# Substitutions in a minibinder against a streptococcal ribonuclease

The starting design is a 69-residue minibinder with three helices and a short terminal strand, modelled against a ribonuclease from Streptococcus.

Target sequence: MGDSKTLTDLKIRQIAPILKEKIQHQALLLSPSKYNEVIGDRYNAVSVKVALHNQAIYLLLQKGIQPEKIVIDAFTSAKNYDKYLAQEANRFSNPISLEEKAEGKYLAVAVSSIIARDLFLENLENLGRELGYQLPSGAGTASDKVASQILQAYGMQGLNFCAKLHFKNTEKAKKRLER

Starting binder sequence: MTDEEYEELARAFLEERKKGKSAKELFIDVLSEFLDRSDPNSISYEDLYRFLLYLLRASGEEGSVLVAN

Predicted structure:
């Protein structure tokens, strides 16, 4: 029996291909290995999100798109967003609106989050296929267990391939191996 | 489907939104139900795209662009 999150993900995987084909969008996916490379050097978890949002919007604007409004589902304060944006080379003058629960308020933001979730799930499937494991999409005991199995089978190189290493599930995987 | 039929569906969507349903949750439910009930041969991706366009217009979001990351 699937829980409500699993059923929602199934619906997302069903509808997202249609949305991706028909709706103009810009998607940027940062692989776990690339994420692990840049975290702690130039970026932290928040500033990476700022960089990715900024770059995706920049690329859409470069295509000549003239949006009436740019809304981002808030993951940090506007002041903090502007602070982290200072290190990014690609800039634009259009104002942005950081709004909480924006995916519940704007259909366009909801569609964007559906496409983003589909791309995340697709990438997780591909990474799992490469390692011979079915990678869970959420945190919890099942995710920690699979991470421990990957660590035991492939070492840290395997975790670096398929997981963001600064999160707690990496530490839980190490503890499971130690017993 | 005619433009009038898409307008009726968009109005029904907005009525559910007025009841407090999240745009994301409602959209997922409505579209997945629409796909589950549809004969693949009788409904095209173009029909679904036109439905989305009418929803965006009815929500006051026409001209929106999408970012996914």
């Amino acid at each position: 029996m699937g829980d409500s999150k699993t059923l929602t993900d199934l619906k997302i995987r069903q509808i997202a291909p249609i949305l991706k084909e028909k709706i103009q969008h810009q998607a940027l996916l940062l692989s776990p290995s690339k994420y692990n490379e840049v975290i702690g050097d130039r970026y932290n978890a928040v500033s990476v999100k700022v960089a990715l949002h900024n770059q995706a919007i920049y690329l859409l604007l470069q295509k000549g798109i003239q949006p009436e409004k740019i809304v981002i589902d808030a993951f940090t304060s506007a002041k903090n967003y502007d602070k982290y944006l200072a290190q990014e080379a690609n800039r634009f003058s259009n104002p942005i609106s950081l709004e909480e629960k924006a995916e519940g308020k704007y259909l366009a933001v909801a569609v964007s989050s559906i496409i983003a979730r589909d791309l995340f799930l697709e990438n997780l499937e591909n990474l799992g296929r490469e390692l011979g494991y079915q990678l869970p999409s959420g945190a919890g005991t099942a995710s920690d267990k699979v991470a421990s199995q990957i660590l035991q089978a492939y070492g840290m190189q395997g975790l670096n391939f398929c997981a963001k290493l600064h999160f707690k599930n990496t530490e839980k995987a190490k503890k499971r191996l130690e017993r | 489907m005619t433009d009038e039929e898409y307008e009726e569906l968009a109005r029904a969507f907005l009525e559910e939104r007025k009841k407090g349903k999240s745009a994301k949750e409602l959209f997922i439910d409505v579209l997945s139900e629409f796909l589950d009930r549809s004969d693949p041969n009788s409904i095209s991706y173009e029909d679904l795209y036109r439905f989305l366009l009418y929803l965006l217009r009815a929500s006051g979001e026409e001209g929106s662009v999408l970012v996914a990351n």

The binder's second and third helices cover a hydrophobic surface that includes target Ile15, Ile18, Leu107 and Ile114, bordered by salt bridges. Its strand pairs with the backbone of target Gln26 and Leu28. All structures and binding changes here come from computer prediction, with no laboratory measurement.

Each mutant is built on the template, the best design so far, and compared with it. Substitutions are always in the binder, and target residues are labelled as such.

## Valine 67 to isoleucine

This substitution is predicted to be neutral, and the template is unchanged. Val67, on the strand, touches target Ala56 and Ile57, and its backbone hydrogen-bonds to target Ser112. Isoleucine keeps these contacts and reaches target Leu60 as well, without evident benefit in this template.

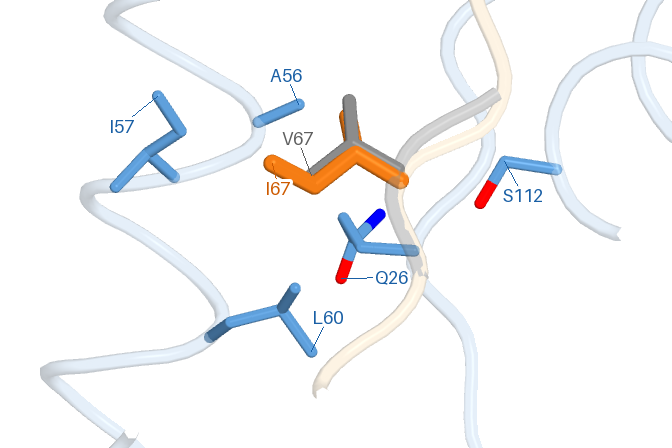
Valine 67 to isoleucine, with the old side chain gray, the new one orange, and target Ala56, Ile57, Leu60 and Ser112 blue. Each close-up shows one of several predicted models, with close polar atoms joined by dashes; the text goes by what most predictions agree on, which may be fewer bonds.

## Tyrosine 45 to alanine, valine 65 to phenylalanine

Computed binding goes up, and the mutant becomes the template. In the third helix, Tyr45 lies against target Ile18, Glu21 and Lys22, whereas alanine touches only the lysine. Loop position 65 trades packing on target Leu60, Ile65 and Pro67 for glancing contact with target Lys69 and Val71. Both sites lose packing, so the contacts do not explain the gain.

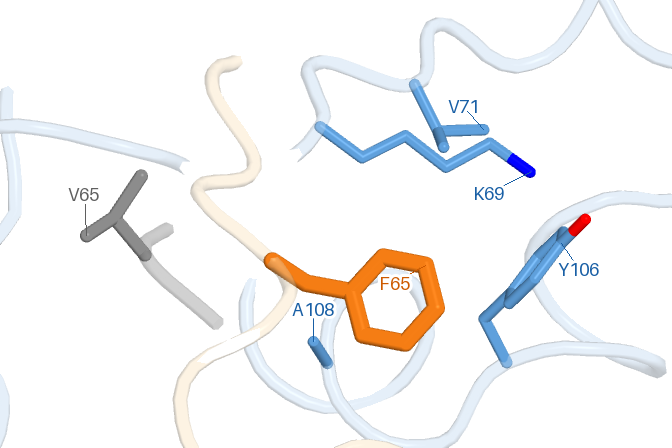
Valine 65 to phenylalanine near target Lys69 and Val71, with the old binder laid onto the new pose.

## Leucine 52 to phenylalanine, leucine 56 to glutamate

The pair is predicted to impair binding severely. Both third-helix leucines touch target Leu107, and Leu52 also meets target Ile23 and Val111. The mutant cannot be placed reliably on the target. A charge beside a hydrophobic patch may be costly, as may a bulkier ring within it.

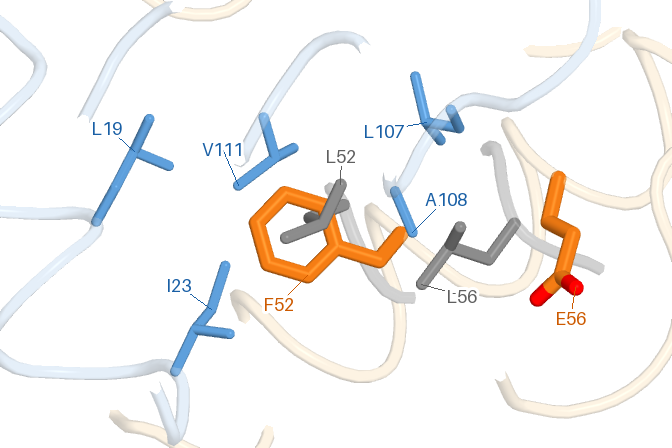
Leucine 52 to phenylalanine and leucine 56 to glutamate, with target Ile23, Leu107 and Val111.

## Leucine 35 to serine, serine 64 to arginine

This mutant is expected to be a weaker binder. Leu35, in the second helix, covers target Gln14, Ile15 and Ile18, while loop residue Ser64 only grazes target Lys69. The new binding geometry is uncertain, but serine plausibly sacrifices nonpolar packing, and arginine may bring like charges together.

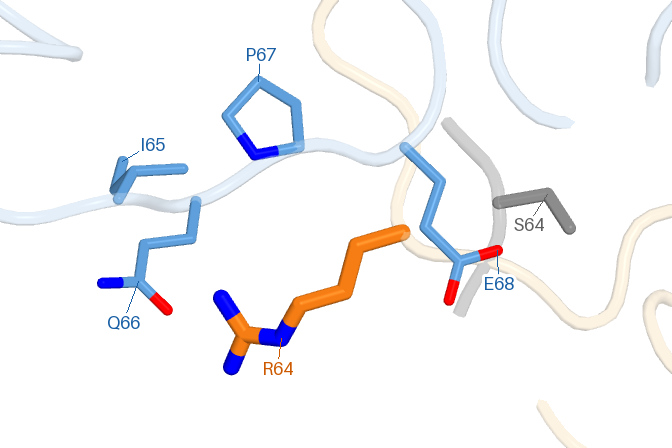
Serine 64 to arginine, with target Ile65, Gln66, Pro67 and Glu68.

## Lysine 24 to phenylalanine, leucine 55 to isoleucine

The mutant comes out behind in the prediction, with no dependable placement. In the template, second-helix Lys24 forms a salt bridge with target Glu103 and a hydrogen bond to target Ser113. A phenyl ring can supply neither. Branching closer to the backbone at position 55 could also disturb the third helix where it meets target Leu107.

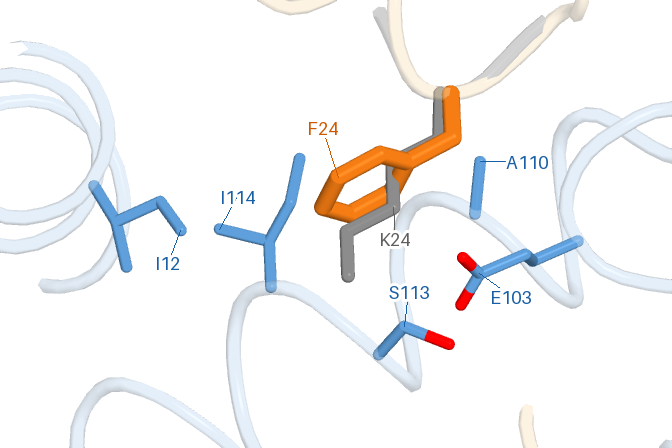
Lysine 24 to phenylalanine, with target Glu103, Ala110, Ser113 and Ile114.

## Arginine 50 to lysine, serine 59 to valine

These third-helix substitutions are predicted to improve binding, and both are carried forward. Position 50 makes no persistent target contact before or after. Ser59 has none either, but valine rests on target Leu107, which binder Phe13 now touches too. Better burial of that leucine is a likely explanation, apparently outweighing a lost hydrogen bond from binder Asp36 to target Gln14, although valine is not tested alone.

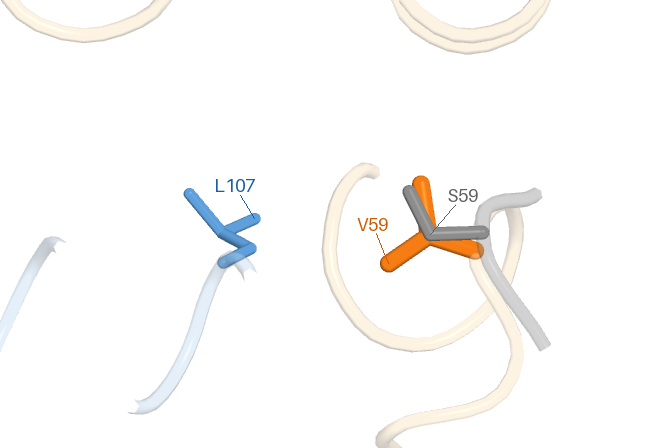
Serine 59 to valine, with target Leu107.

## Valine 67 to isoleucine, on the current template

Here the substitution is predicted to be beneficial, and Ile67 joins the template. Both side chains touch target Ala56, Ile57 and Leu60, while elsewhere binder Leu56 gains contact with target Ala108. The extra carbon may fill the site more snugly. Since the same change is neutral in the starting design, its value appears to depend on the rest of the binder.

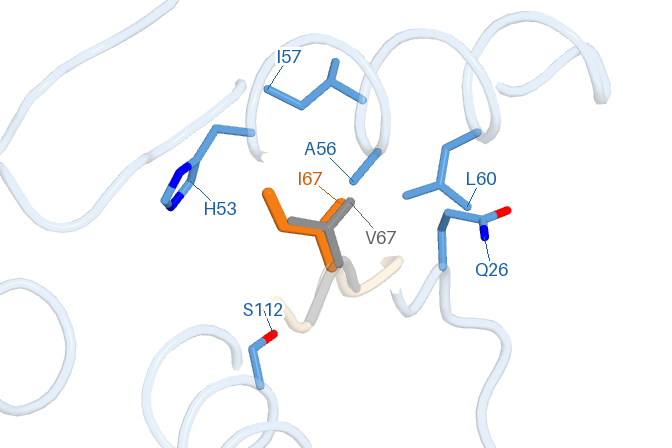
Valine 67 to isoleucine, with target His53, Ala56, Ile57 and Leu60.

## Isoleucine 67 to valine, alanine 68 to isoleucine

Computed binding goes down. Ala68 makes backbone hydrogen bonds with target Gln26 and Leu28, and isoleucine loses both, although it still touches target Ile115 and Ala116. Position 67 gives up target Ala56 and Leu60 and picks up target His53. The larger residue at 68 may push the strands apart, adding to the cost of undoing Ile67.

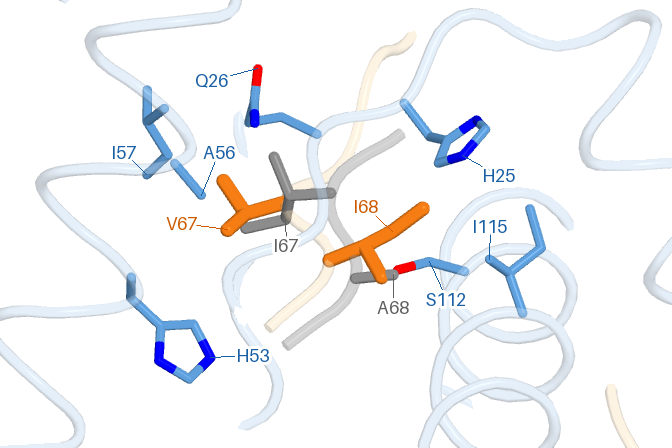
Alanine 68 to isoleucine and isoleucine 67 to valine, with target His25, Gln26, His53, Ile57 and Ile115.

## Arginine 17 to serine, glutamate 61 to leucine

This combination is predicted to be strongly deleterious. Arg17, in the first helix, hydrogen-bonds to the backbone of target Gly104 and Lys105, and loop residue Glu61 to that of target Leu107 and Ala108. No trustworthy complex emerges for the mutant. Serine is probably too short to replace arginine, and the leucine side chain cannot form hydrogen bonds.

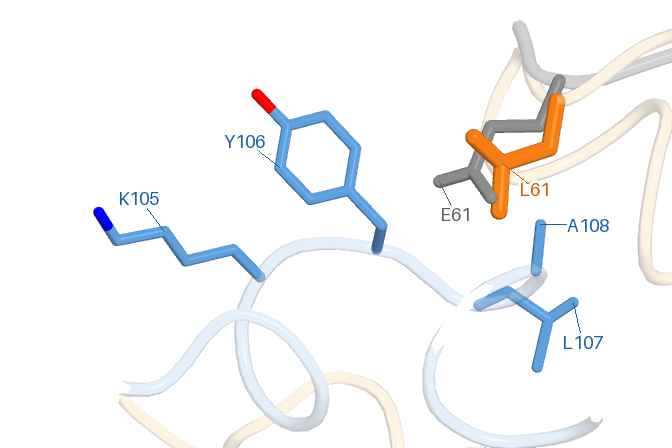
Glutamate 61 to leucine near target Tyr106, Leu107 and Ala108, with the mutant laid onto the template's pose.

## Lysine 24 to threonine, leucine 31 to phenylalanine

A much weaker binder is expected from these second-helix substitutions, and how it would sit is unclear. Threonine lacks the charge for the salt bridge to target Glu103. Leu31 lies against target Ile15, where a rigid aromatic ring may not fit. Either change could be responsible.

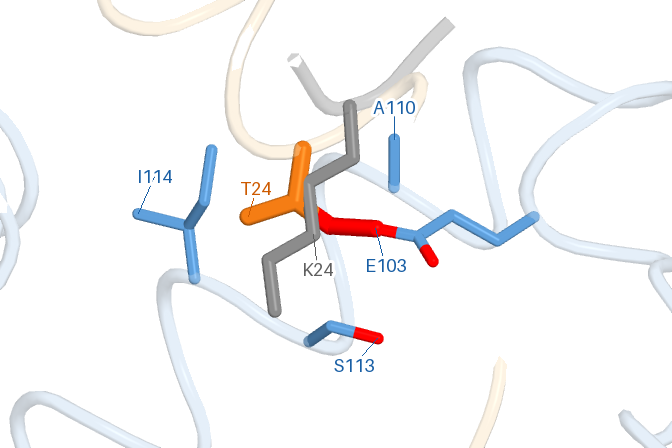
Lysine 24 to threonine, with target Glu103, Ala110 and Ser113.

## Phenylalanine 65 to methionine, leucine 66 to methionine

The two methionines are predicted to impair binding. Phe65 by now touches target Gln24 and Ile65; methionine leaves the glutamine and spreads onto target Ile57, Leu60, Pro67 and Ile70. On the strand, position 66 loses target His25 and Ser112, along with a backbone hydrogen bond to target Gln24. Flexible side chains may anchor this segment less well, despite the wider contact at 65.

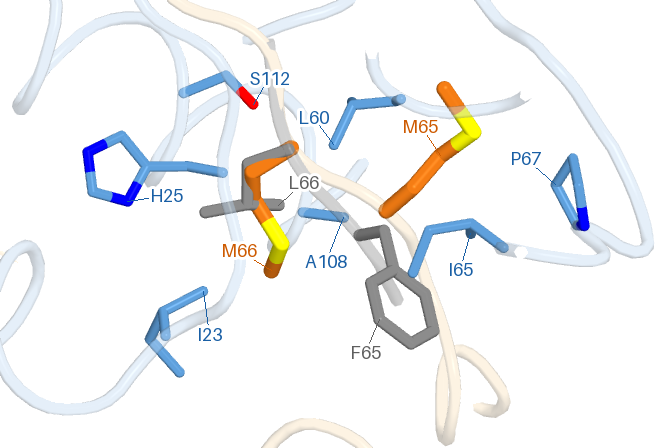
Phenylalanine 65 and leucine 66 to methionine, with target Ile23, His25, Leu60 and Ile65.

## Leucine 31 to alanine, arginine 37 to asparagine

This mutant comes out ahead in the prediction and becomes the template. Alanine still reaches target Ile15, so a large side chain seems unnecessary there. Position 37, further along the second helix, has no lasting target contact in either form. Binder Lys24 regains packing on target Ser113, but the contacts offer no clear cause for the improvement.

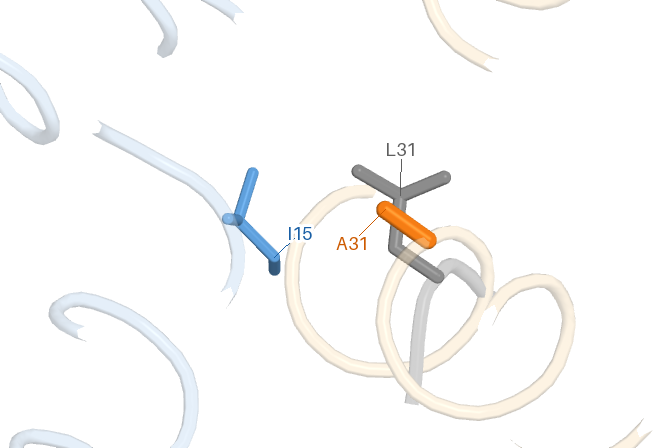
Leucine 31 to alanine, with target Ile15.

## Arginine 17 to aspartate, valine 59 to tryptophan

Computed binding goes down sharply, leaving no reliable arrangement to inspect. Aspartate cannot donate the hydrogen bonds that Arg17 offers the backbone of target Gly104 and Lys105. Tryptophan may also be too large for the place that valine occupies beside target Leu107.

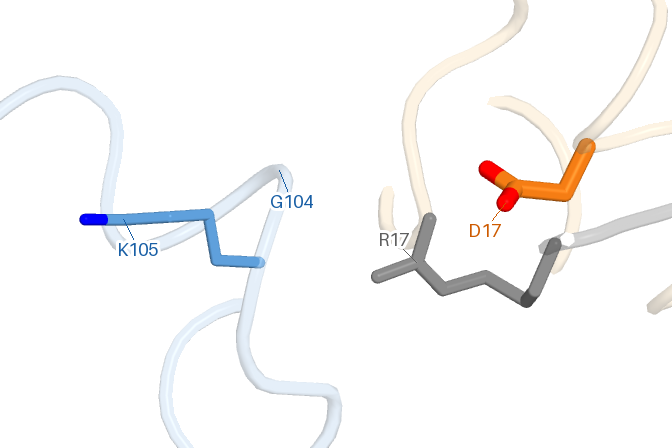
Arginine 17 to aspartate, with target Gly104 and Lys105.

## Phenylalanine 13 to asparagine, leucine 52 to phenylalanine

The mutant falls far behind in the prediction. First-helix position 13 loses its contact with target Leu107, as does binder Val59, and binder Lys24 loses its backbone hydrogen bond with target Glu103. Phe52 keeps the leucine's partners, target Ile23, Leu107 and Val111. Uncovering the target leucine may explain the loss, but Phe52, present in both this and an earlier poor mutant, could also crowd the interface.

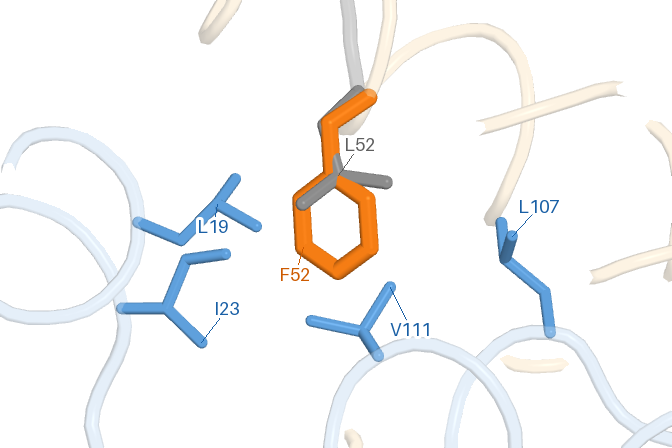
Leucine 52 to phenylalanine, with target Leu19, Ile23, Leu107 and Val111.

## Tyrosine 49 to alanine, glutamate 61 to tyrosine

These substitutions are predicted to impair binding greatly. In the third helix, alanine keeps Tyr49's contact with target Lys22 but loses target Ile23. Tyr61 makes no consistent contact, forfeiting glutamate's packing and its hydrogen bonds to the backbone of target Leu107 and Ala108. Both mutants lacking Glu61 fare badly, which suggests that these bonds matter, though neither isolates them.

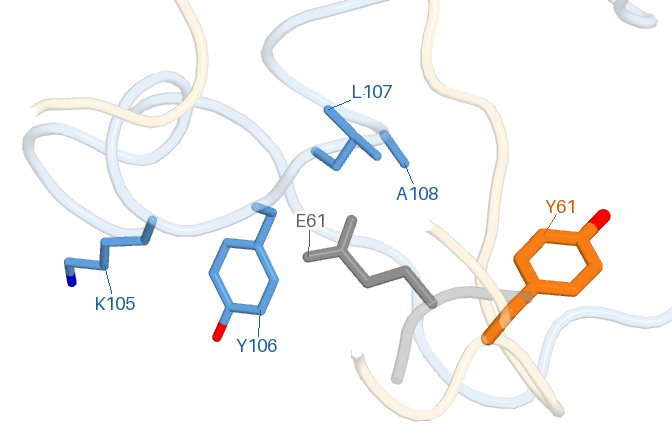
Glutamate 61 to tyrosine, with target Tyr106, Leu107 and Ala108.

## Alanine 45 to tyrosine, isoleucine 67 to valine

Restoring these two starting residues is predicted to be deleterious. Ala45 now touches target Ile18 and Lys22, and tyrosine adds target Glu21. Valine retains all of isoleucine's partners. The contacts do not account for the decline, although it agrees with the earlier gain from Ile67 alone.

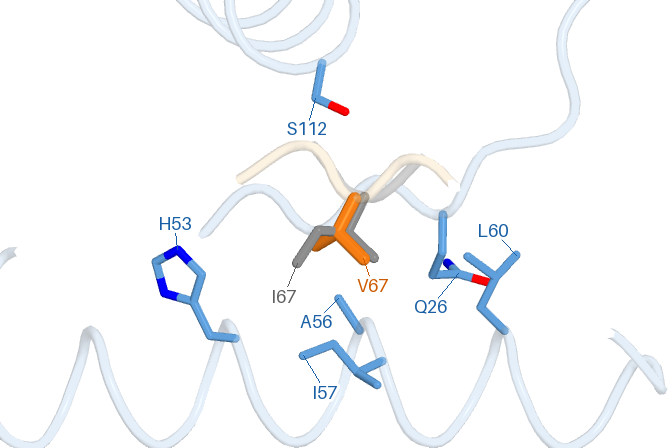
Isoleucine 67 to valine, with target Ala56, Ile57 and Leu60.

## Alanine 31 to valine, leucine 66 to phenylalanine

This mutant is expected to be a stronger binder and becomes the template. Val31 stays on target Ile15. Phe66 keeps target Ile23, His25, Ala108 and Val111 and the backbone bond to target Gln26, but loses target Ser112 and the bond to target Gln24. Meanwhile binder Leu48 gains target Leu19, and binder Leu52 leaves target Ile23 and Leu107. Either larger side chain may fill its hydrophobic site better.

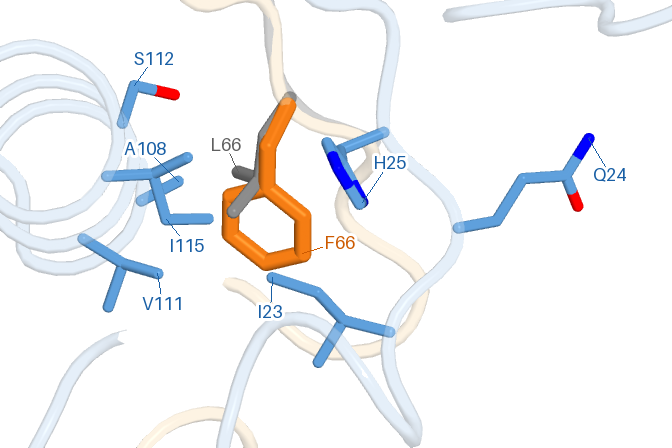
Leucine 66 to phenylalanine, with target Ile23, His25, Ala108 and Val111.

## Valine 59 to leucine, serine 64 to valine

Computed binding drops steeply. Leu59 still touches target Leu107, and position 64 only brushes target Ala108 in either form. Binder Leu52 and Leu55 gain contact with target Leu107 while binder Phe13 loses it, and binder Ile67 loses target Leu60. The longer leucine may disturb its neighbours, or valine may strain the loop, but these modest shifts do not readily explain so large a loss.

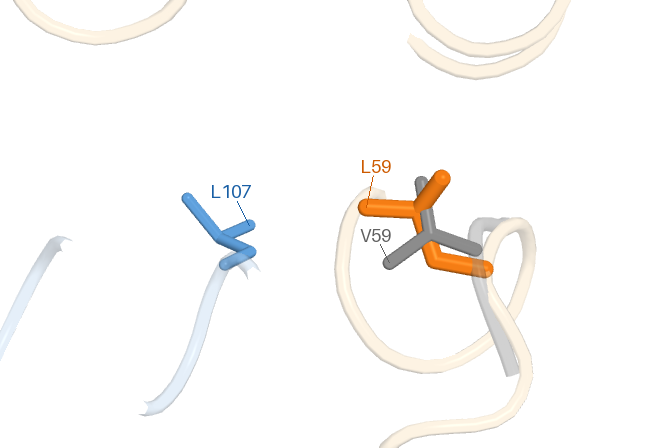
Valine 59 to leucine, with target Leu107.

## The final design

The best design is the template carrying Val31 and Phe66, together with the earlier Asn37, Ala45, Lys50, Val59, Phe65 and Ile67. It is predicted to bind far better than the starting design, and its interface is modelled with confidence.

Final binder sequence: MTDEEYEELARAFLEERKKGKSAKELFIDVVSEFLDNSDPNSISAEDLYKFLLYLLRAVGEEGSFFIAN

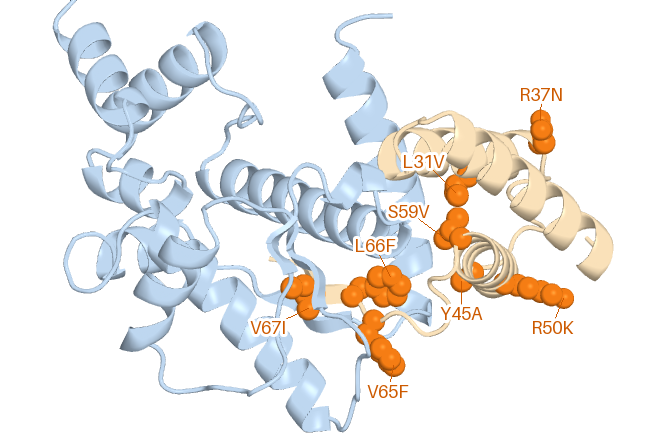
The final complex, with the target pale blue, the binder pale orange and side chains that differ from the start as orange spheres.

## What the target wants from a binder

Around target Leu107, the predictions favor nonpolar cover from binder Phe13, Phe27, Leu56 and Val59. Beside it they favor specific polar groups: Arg17 and Glu61 to hydrogen-bond to the target backbone, and Lys24 to pair with target Glu103. Against target Ile15, a compact aliphatic residue at position 31 is enough, and alanine suffices at 45.

Along the binder's strand, the predictions favor a large hydrophobic residue such as phenylalanine at 66, isoleucine at 67 and a small alanine at 68, with backbone pairing to target Gln26 and Leu28 intact.

They disfavor replacing Arg17, Lys24 or Glu61, putting polar residues at 13, 35 or 56, using methionines at 65 and 66, and adding bulk beyond Leu52, Val59 or Ala68. These cautions come from paired substitutions, so the share of each position remains an inference.